Student: The target is the thiamine biosynthesis protein ThiS from Eubacteriales: MRVIVNGREEILAEGLPLRDFIHSKGLVPEAYVFMLNDRVLARDELDRIFLKENDRLEILRFVGGG

The starting antibody Fv, numbered sequentially along each chain, is: VH: QVQLQQSGAELARPGASVKLSCKASGYDFDKSIMQWLKQRPGQGLEWIGAILPADGSTKFTQKFKDKATLTADKSSTTAYMQLSSLASEDSAVYYCARYDVIGPYEVYWGQGTTLTVSS VL: QAVVTQESALTTSPGETVTLTCRSSTGAITENDDVNWVQEKPDHLFTGLIGGRSKRNPGVPARFSGSLIGDKAALIITGAQTEDEAIYFCALVISDVLVFGGGTKLTVL

In silico complex, binder last:
């Protein structure tokens, strides 16, 4: 299936869970903000998201000091 | 083409507040984190904080947590920074910037807004 | 707290290759670190040059390149030109911390 990640196409396995995609990228979910189809995802909903054909995913990270 | 157009120079008195603006164009404003930076003469650059316009969420350096307030207007693609309780150390050039830390790694800066706080 | 160190000043001549370095107090800069280079010209004009260690922004001349050299990040200007006289900052993103170096003033004589 085709998914747009940060404005670029990726070809992914059909019905891929979002958590599996995040893990495959080596990302620690708590360090990022995820938007799916213009909606910011709550941290506790990540486990319930399955990527679909033509989904638009934005992976964002606040940059800055602690 | 990405452009960040900042508001003009500000002159303020100690104790006042000021609101600086940064108009973005050429990219999807809602889906990019906007950074704010401070440069004082001879002191380099400091990161103030950042905002995600999509939901208004923010992050600040501890130094600026009680000094700066960040907002964004999605309809005008404009980010704002309000600085409160102004003091002489707040006199600086303030920048908005778009840093992309997960591809495509493009870096864009506004032209800066000079703030002068005079007693 | 992380400190980013750059040469305070370098002098070069037109046509020469010059290397500006960027060092982190927290350890070696590796391929897993985000390194950004920006150019400041007079009147606080900032232009993004390099992001993600080596990716040139659109429109940046090919004489500018970013790399890793040993445990440091580097901006290499191959065939420096008089218009390259400017202040160059590196910025590192380490564990959600954006830290700027003090800037290197490059003089081209």
């Amino acid at each position: 299936m085709r998914v747009i990640v940060n404005g670029r196409e990726e070809i992914l396995a059909e019905g891929l869970p979002l958590r599996d995609f995040i893990h495959s990228k080596g990302l620690v979910p708590e360090a990022y903000v995820f938007m799916l189809n213009d909606r910011v995802l709550a941290r506790d909903e990540l486990d319930r998201i399955f990527l679909k054909e033509n989904d638009r995913l934005e992976i964002l990270r606040f940059v800055g000091g602690g | 083409q990405v452009q960040l157009q900042q508001s003009g120079a500000e002159l303020a008195r100690p104790g006042a507040s000021v609101k600086l603006s940064c108009k973005a164009s050429g990219y999807d404003f809602d889906k990019s984190i906007m950074q704010w930076l401070k440069q004082r003469p001879g002191q380099g650059l400091e990161w103030i904080g950042a905002i995600l316009p999509a939901d208004g969420s923010t992050k600040f350096t501890q130094k600026f947590k009680d000094k700066a307030t960040l907002t964004a207007d999605k309809s005008s693609t404009t980010a704002y920074m309000q600085l409160s309780s102004l003091a002489s150390e707040d006199s600086a050039v303030y920048y908005c910037a778009r840093y992309d830390v997960i591809g495509p790694y493009e870096v864009y800066w506004g032209q800066g807004t000079t703030l002068t706080v005079s007693s | 707290q992380a400190v980013v160190t750059q040469e305070s000043a370098l002098t070069t001549s037109p046509g020469e290759t010059v290397t500006l370095t960027c060092r982190s107090s927290t350890g070696a800069i590796t391929e897993n670190d985000d390194v950004n280079w920006v150019q400041e010209k007079p009147d606080h004009l900032f232009t993004g040059l390099i992001g993600g260690r080596s990716k040139r922004n659109p429109g940046v001349p090919a004489r500018f390149s970013g790399s890793l050299i040993g445990d440091k990040a580097a901006l290499i200007i191959t065939g420096a030109q008089t218009e390259d006289e400017a202040i160059y900052f590196c910025a590192l993103v380490i564990s959600d911390v954006l830290v700027f170096g003090g800037g290197t003033k490059l003089t081209v004589l």

Tutor: All structures and outcomes here are model predictions, untested by experiment.

Student: Is VH Gln35Leu with VL Val97Ile predicted to strengthen or weaken binding?

Tutor: Predicted to weaken it. VH Gln35 only grazes target Val63, and VL Val97 target Gly64. The variant cannot be placed reliably, so neither change can be singled out.

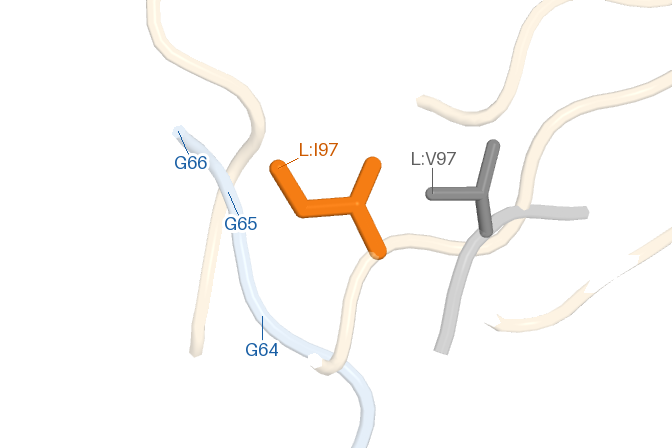
VL Val97Ile near target Gly64 to Gly66, with old side chains gray, new ones orange and target residues blue. These views use one predicted model apiece and draw its polar contacts as dashes; the discussion ignores those that don't recur across predictions.

Student: What's the likely effect of VL Val93Trp with Ser95Gln?

Tutor: Likely a loss in binding. VL Val93 rests against target Val63, while VL Ser95 has no lasting contact. No dependable pose emerges; tryptophan may be too bulky here.

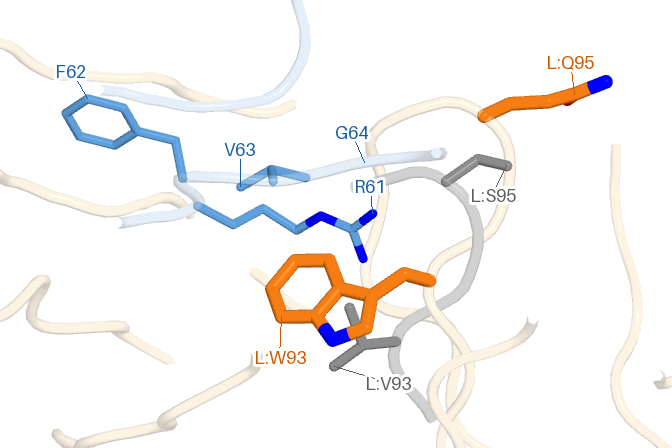
VL Val93Trp and Ser95Gln beside target Arg61 to Gly64.

Student: How should VH Ile33Thr with Gln35Asn compare with the baseline?

Tutor: Binding is likely impaired. VH Ile33 lies against target Arg61 and Phe62, and threonine offers less nonpolar surface. VH position 35 also shortens, though, and the new pose is uncertain.

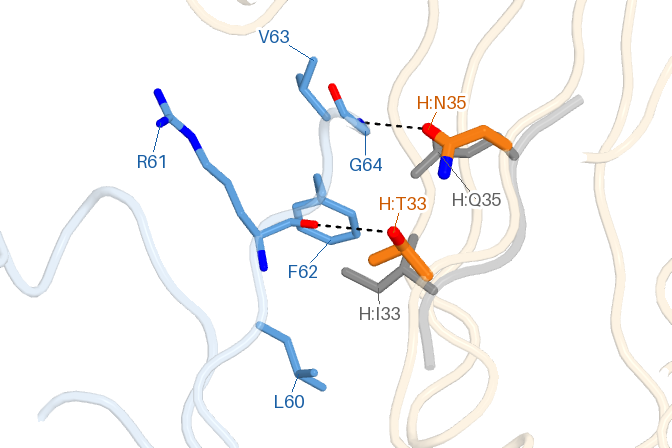
VH Ile33Thr and Gln35Asn with target Leu60 to Gly64.

Student: Does VH Gln35Leu alone weaken binding?

Tutor: Yes, in the prediction, and no clear pose remains. Its faint contact with target Val63 explains little, though glutamine's polar amide may matter. The starting design stays the baseline.

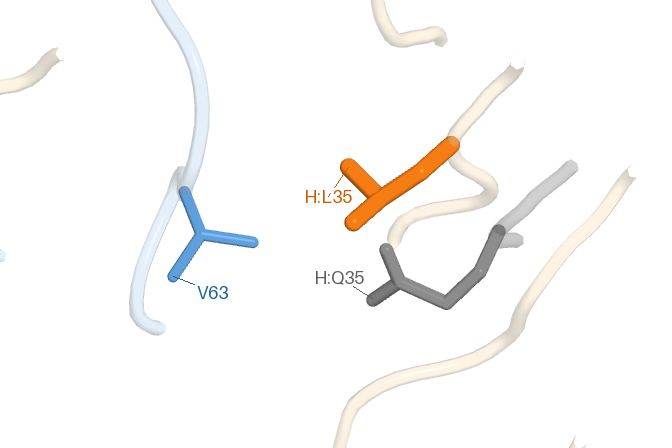
VH Gln35Leu near target Val63.

Student: What do VL Val93Ala and Leu98Ser do to affinity?

Tutor: They raise predicted affinity, and both carry forward. The old side chains both leaned on target Val63. VL Ala93 now touches target Val63 and Gly64, while VL Ser98 hydrogen-bonds to the backbone of target Gly64 and Gly66. VL Asn36 also bonds to target Gly65, and VL Phe100 meets target Gly66. Together, the smaller residues seem to admit the target's glycine tail, which offers only backbone to grip.

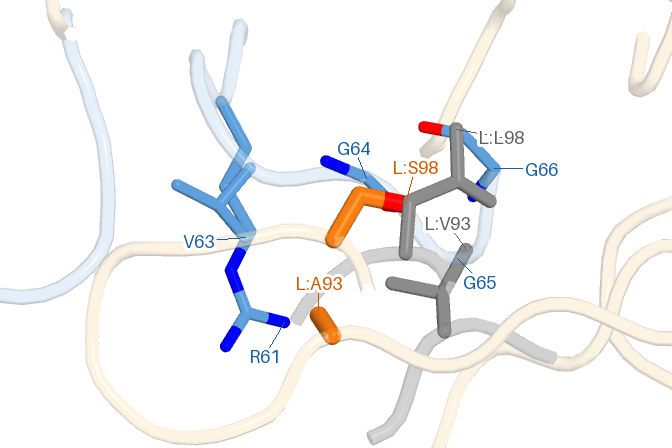
VL Leu98Ser and Val93Ala with target Arg61 and Val63 to Gly66.

Student: Is the VH Ile33Trp and Tyr99Asn variant predicted to bind more strongly?

Tutor: No, it appears to bind much more weakly. In the baseline, VH Ile33 touches target Phe62 and VH Tyr99 touches target Gly66. Crowding at the former or lost packing at the latter could be responsible, but there is no trustworthy pose.

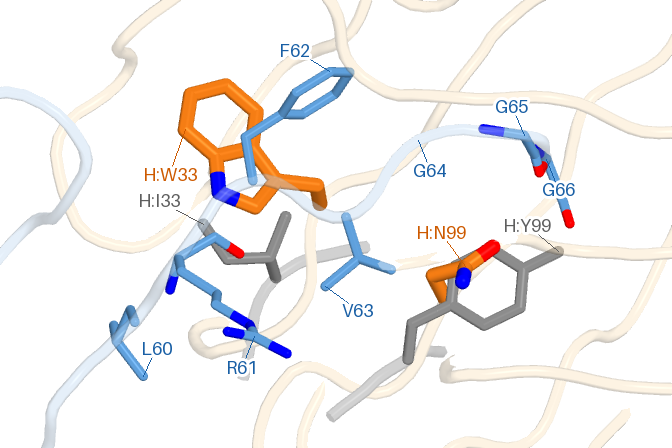
VH Tyr99Asn and Ile33Trp along target Leu60 to Gly66.

Student: Would VH Ile33Leu with VL Ala93Pro strengthen or weaken binding?

Tutor: They are predicted to weaken it sharply, leaving the pose unresolved. Leucine reshapes the surface facing target Phe62, and proline could distort the VL loop beside target Val63 and Gly64.

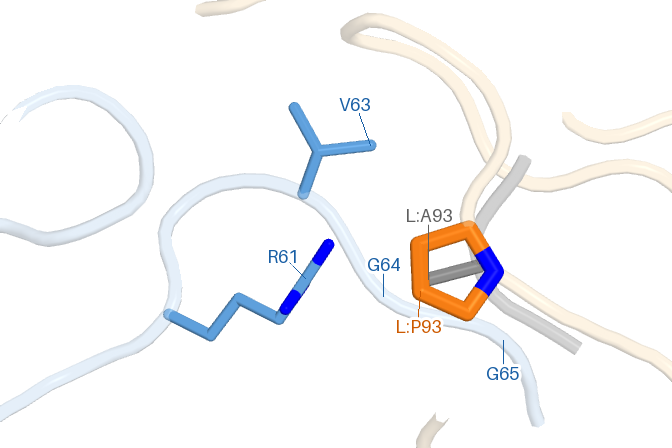
VL Ala93Pro near target Arg61 and Val63 to Gly65.

Student: What's the likely effect of VH Ala54Val?

Tutor: Likely a large loss in binding. VH Ala54 sits against target Met35, and the variant finds no convincing placement. This arrangement may lack room for a branched side chain.

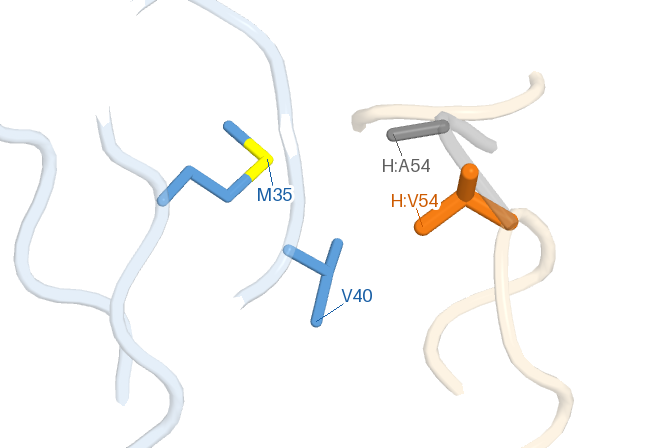
VH Ala54Val beside target Met35 and Val40.

Student: What is expected of VH Leu52Lys with VL Ile94His?

Tutor: Binding is likely badly impaired, with no reliable pose. VH Leu52 covers target Leu60 and Phe62, a greasy patch that would ordinarily resist a buried charge. VL Ile94 only brushes target Val63, but its change may contribute.

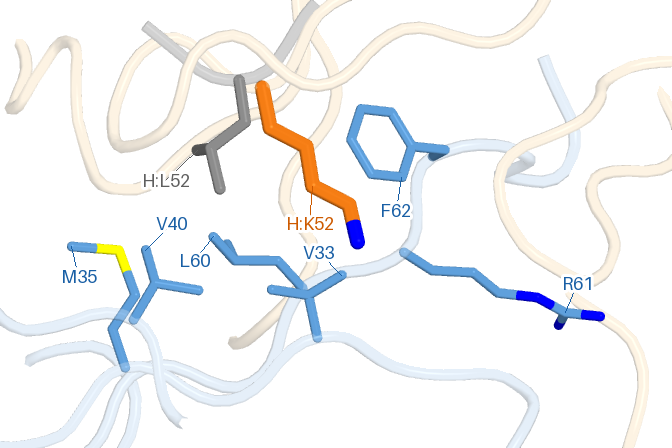
VH Leu52Lys, laid onto the earlier design's pose, with target Val33, Met35, Val40 and Leu60 to Phe62.

Student: Do VH Tyr99Arg and Ile102Ala weaken binding?

Tutor: No, they greatly strengthen predicted binding and join the baseline. VH Tyr99 touched target Gly66; arginine instead hydrogen-bonds to the backbone of target Arg61 and Phe62 and lies along target Gly64. Its long, hydrogen-donating side chain suits exposed carbonyls. At VH position 102, contact moves from target Asn6 and Ile59 to Leu60.

The wider interface shifts too. VH Leu52 gains target Val33 and Val40. VH Lys31 leaves target Met35 and the like-charged Arg56, and trades its salt bridge with target Asp38 for a backbone hydrogen bond. The credit belongs to the pair.

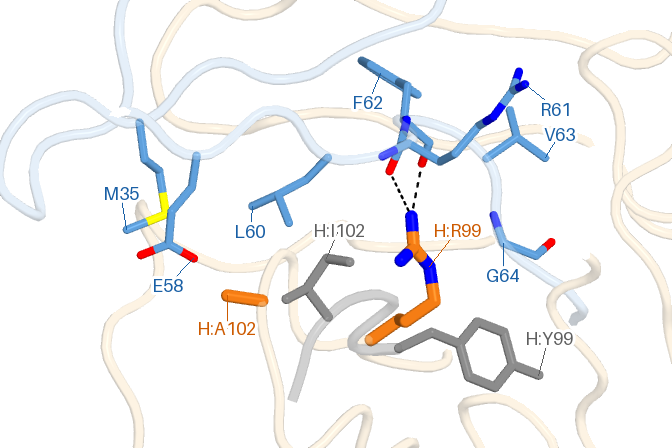
VH Tyr99Arg and Ile102Ala, with the old binder laid onto the new pose, near target Met35, Glu58 and Leu60 to Gly64.

Student: What do VH Thr58Asn and Lys59Arg do to affinity?

Tutor: They lower it in the model. VH position 58 skims target Phe62 either way. Like the lysine, VH Arg59 bonds to the target Glu30 backbone and touches target Phe62 and Val63, but it also approaches target Arg43. Charge repulsion is a plausible cost.

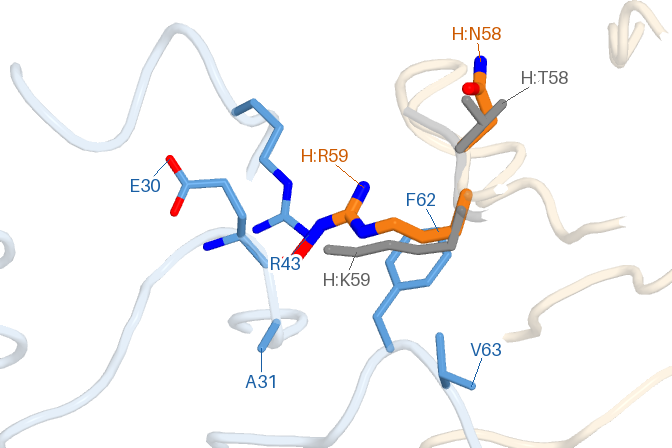
VH Lys59Arg and Thr58Asn near target Glu30, Ala31, Arg43, Phe62 and Val63.

Student: Is VH Val101Thr with VL Asn36Leu predicted to bind more strongly?

Tutor: No, it appears far weaker. The more polar VH Thr101 keeps target Leu60 but loses target Val33. VL Leu36 touches target Gly65 and Gly66 without asparagine's hydrogen bonds to them, and VH Gln35 loses its bond to the target Gly66 backbone. A new salt bridge from VL Asp34 to target Arg61 apparently cannot compensate.

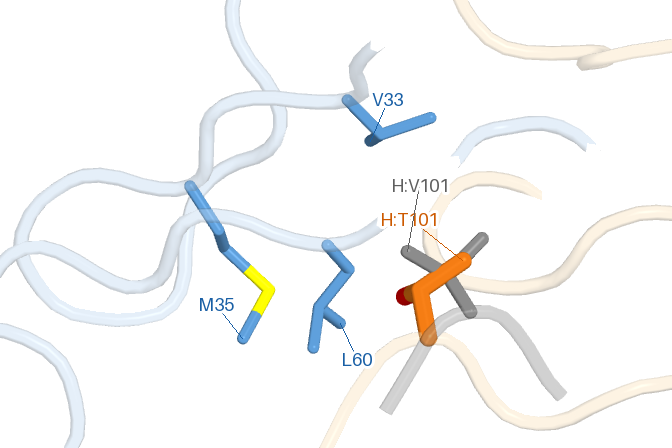
VH Val101Thr beside target Val33, Met35 and Leu60.

Student: Is VH Lys59Ala predicted to strengthen or weaken binding?

Tutor: Predicted to weaken it. Alanine still touches target Phe62 but loses target Val63 and the hydrogen bond to target Glu30. Lysine's reach and polar tip both seem useful.

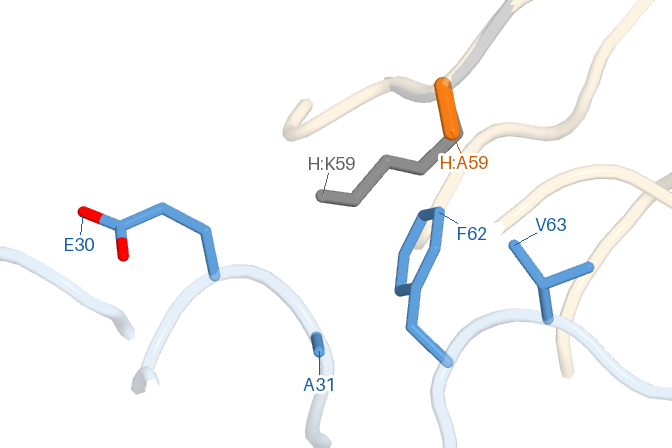
VH Lys59Ala with target Glu30, Ala31, Phe62 and Val63.

Student: What's the likely effect of VL Asn36His?

Tutor: Likely no real change, so the baseline keeps asparagine. Histidine rests on target Gly65 and Gly66 without the old hydrogen bonds. Their loss alone therefore probably doesn't explain the round containing VL Asn36Leu.

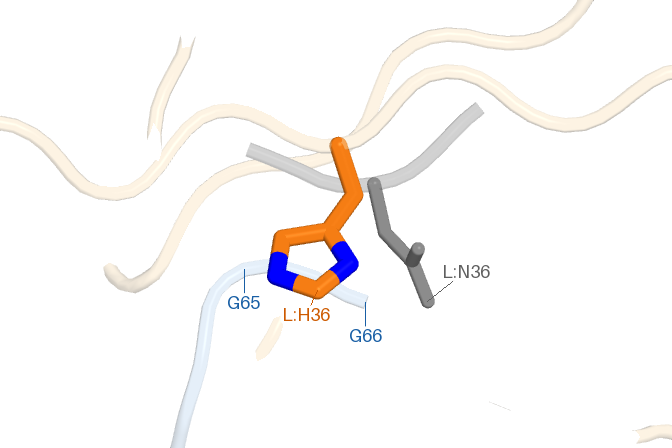
VL Asn36His beside target Gly65 and Gly66.

Student: How should VH Ile33Met compare with the baseline?

Tutor: Binding is likely severely impaired. Both residues touch target Phe62, and VH Lys31 even gains packing on target Asp38, so the contacts don't explain it. Isoleucine's stiffer, branched shape may matter.

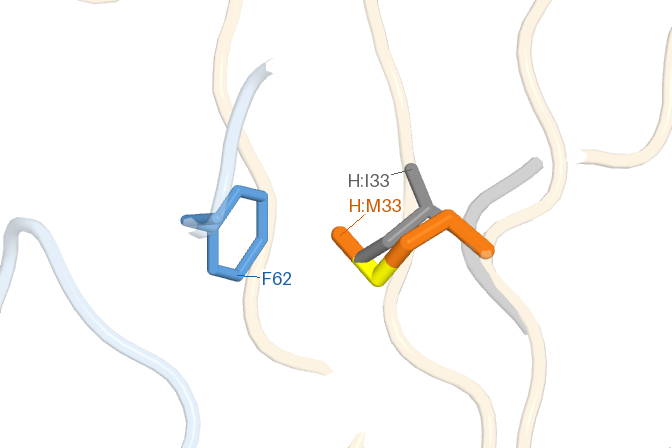
VH Ile33Met against target Phe62.

Student: Does VH Ala54Val weaken binding on the present baseline?

Tutor: No, it strengthens predicted binding and is kept. VH Ala54 now faces target Val40, and valine extends that contact to target Ala42. In the earlier round this position faced target Met35, so the shifted interface has probably made room. VH Ala102 loses target Leu60, but that contact comes and goes without tracking outcomes.

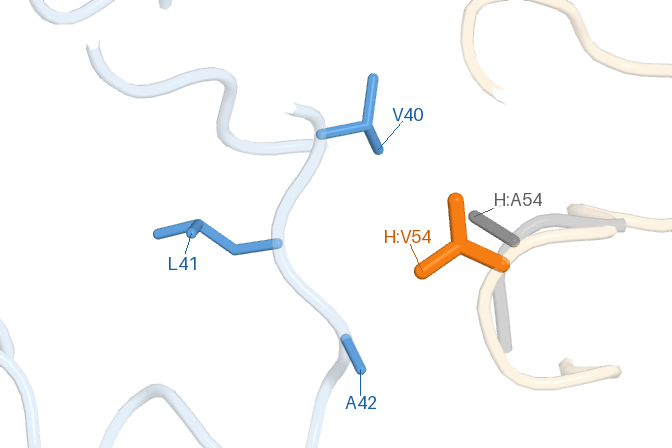
VH Ala54Val beside target Val40, Leu41 and Ala42.

Student: What do VH Glu106Ser and VL Asn32Asp do to affinity?

Tutor: Nothing meaningful; predicted affinity holds steady. Neither position makes lasting contact with the target before or after, and the baseline stands.

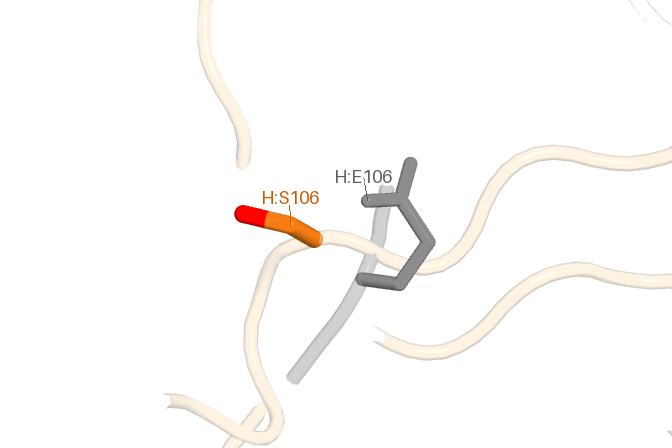
VH Glu106Ser, with no target residue close enough to draw.

Student: Is VH Val54Ala with VL Ser98Thr predicted to bind more strongly?

Tutor: No, it appears weaker. VH Ala54 gives up target Ala42. VL Thr98 keeps the bond to target Gly64 and touches target Gly65, but loses the bond to target Gly66, while packing around the tail rearranges. Undoing the valine could explain the drop, so threonine's share is unclear.

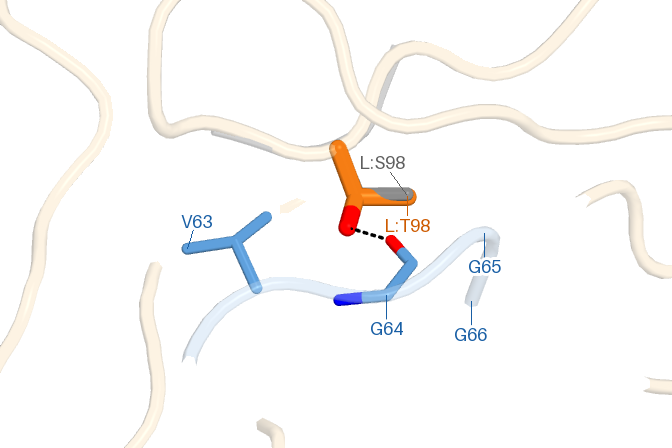
VL Ser98Thr along target Val63 to Gly66.

Student: Which design comes out best?

Tutor: The one with VH Ala54Val, Tyr99Arg and Ile102Ala plus VL Val93Ala and Leu98Ser. It has a confidently modelled interface and is predicted to bind far better than the start: VH: QVQLQQSGAELARPGASVKLSCKASGYDFDKSIMQWLKQRPGQGLEWIGAILPVDGSTKFTQKFKDKATLTADKSSTTAYMQLSSLASEDSAVYYCARRDVAGPYEVYWGQGTTLTVSS VL: QAVVTQESALTTSPGETVTLTCRSSTGAITENDDVNWVQEKPDHLFTGLIGGRSKRNPGVPARFSGSLIGDKAALIITGAQTEDEAIYFCALAISDVSVFGGGTKLTVL

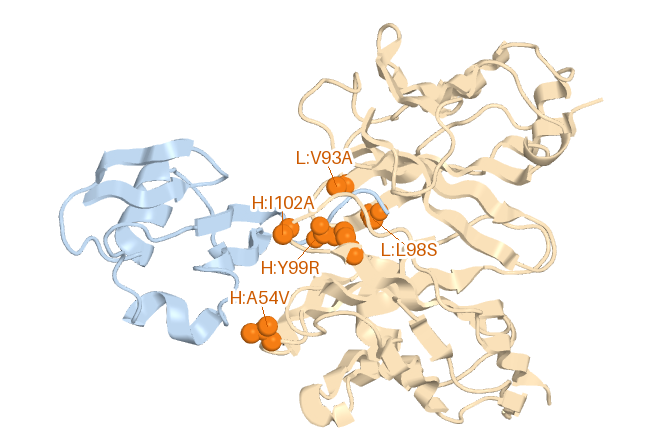
The final complex, target pale blue and binder pale orange, with side chains that differ from the start as orange spheres.

Student: So what does this target want from a binder?

Tutor: The predictions favor small residues and hydrogen-bonding groups around its tail. VL Ala93 and Ser98 make room beside target Val63 to Gly66, while VL Ser98, VH Gln35 and VH Arg99 bond to the target backbone between Arg61 and Gly66. VL position 36 accepts asparagine or histidine.

They also favor well-fitted nonpolar side chains on the neighboring surface: VH Ile33 on target Phe62, VH Leu52 on target Val33, Val40 and Phe62, and VH Val101 on target Val33 and Leu60. VH Val54 helps once it faces target Val40 and Ala42, and VH Lys59 supplies the reach to target Glu30.

They disfavor replacing VH Ile33, putting leucine at VH position 35 or shortening VH Lys59. Less certainly, since these changes came in pairs, they argue against tryptophan or proline at VL position 93, polar residues on the nonpolar patch, and a positive charge close to target Arg43.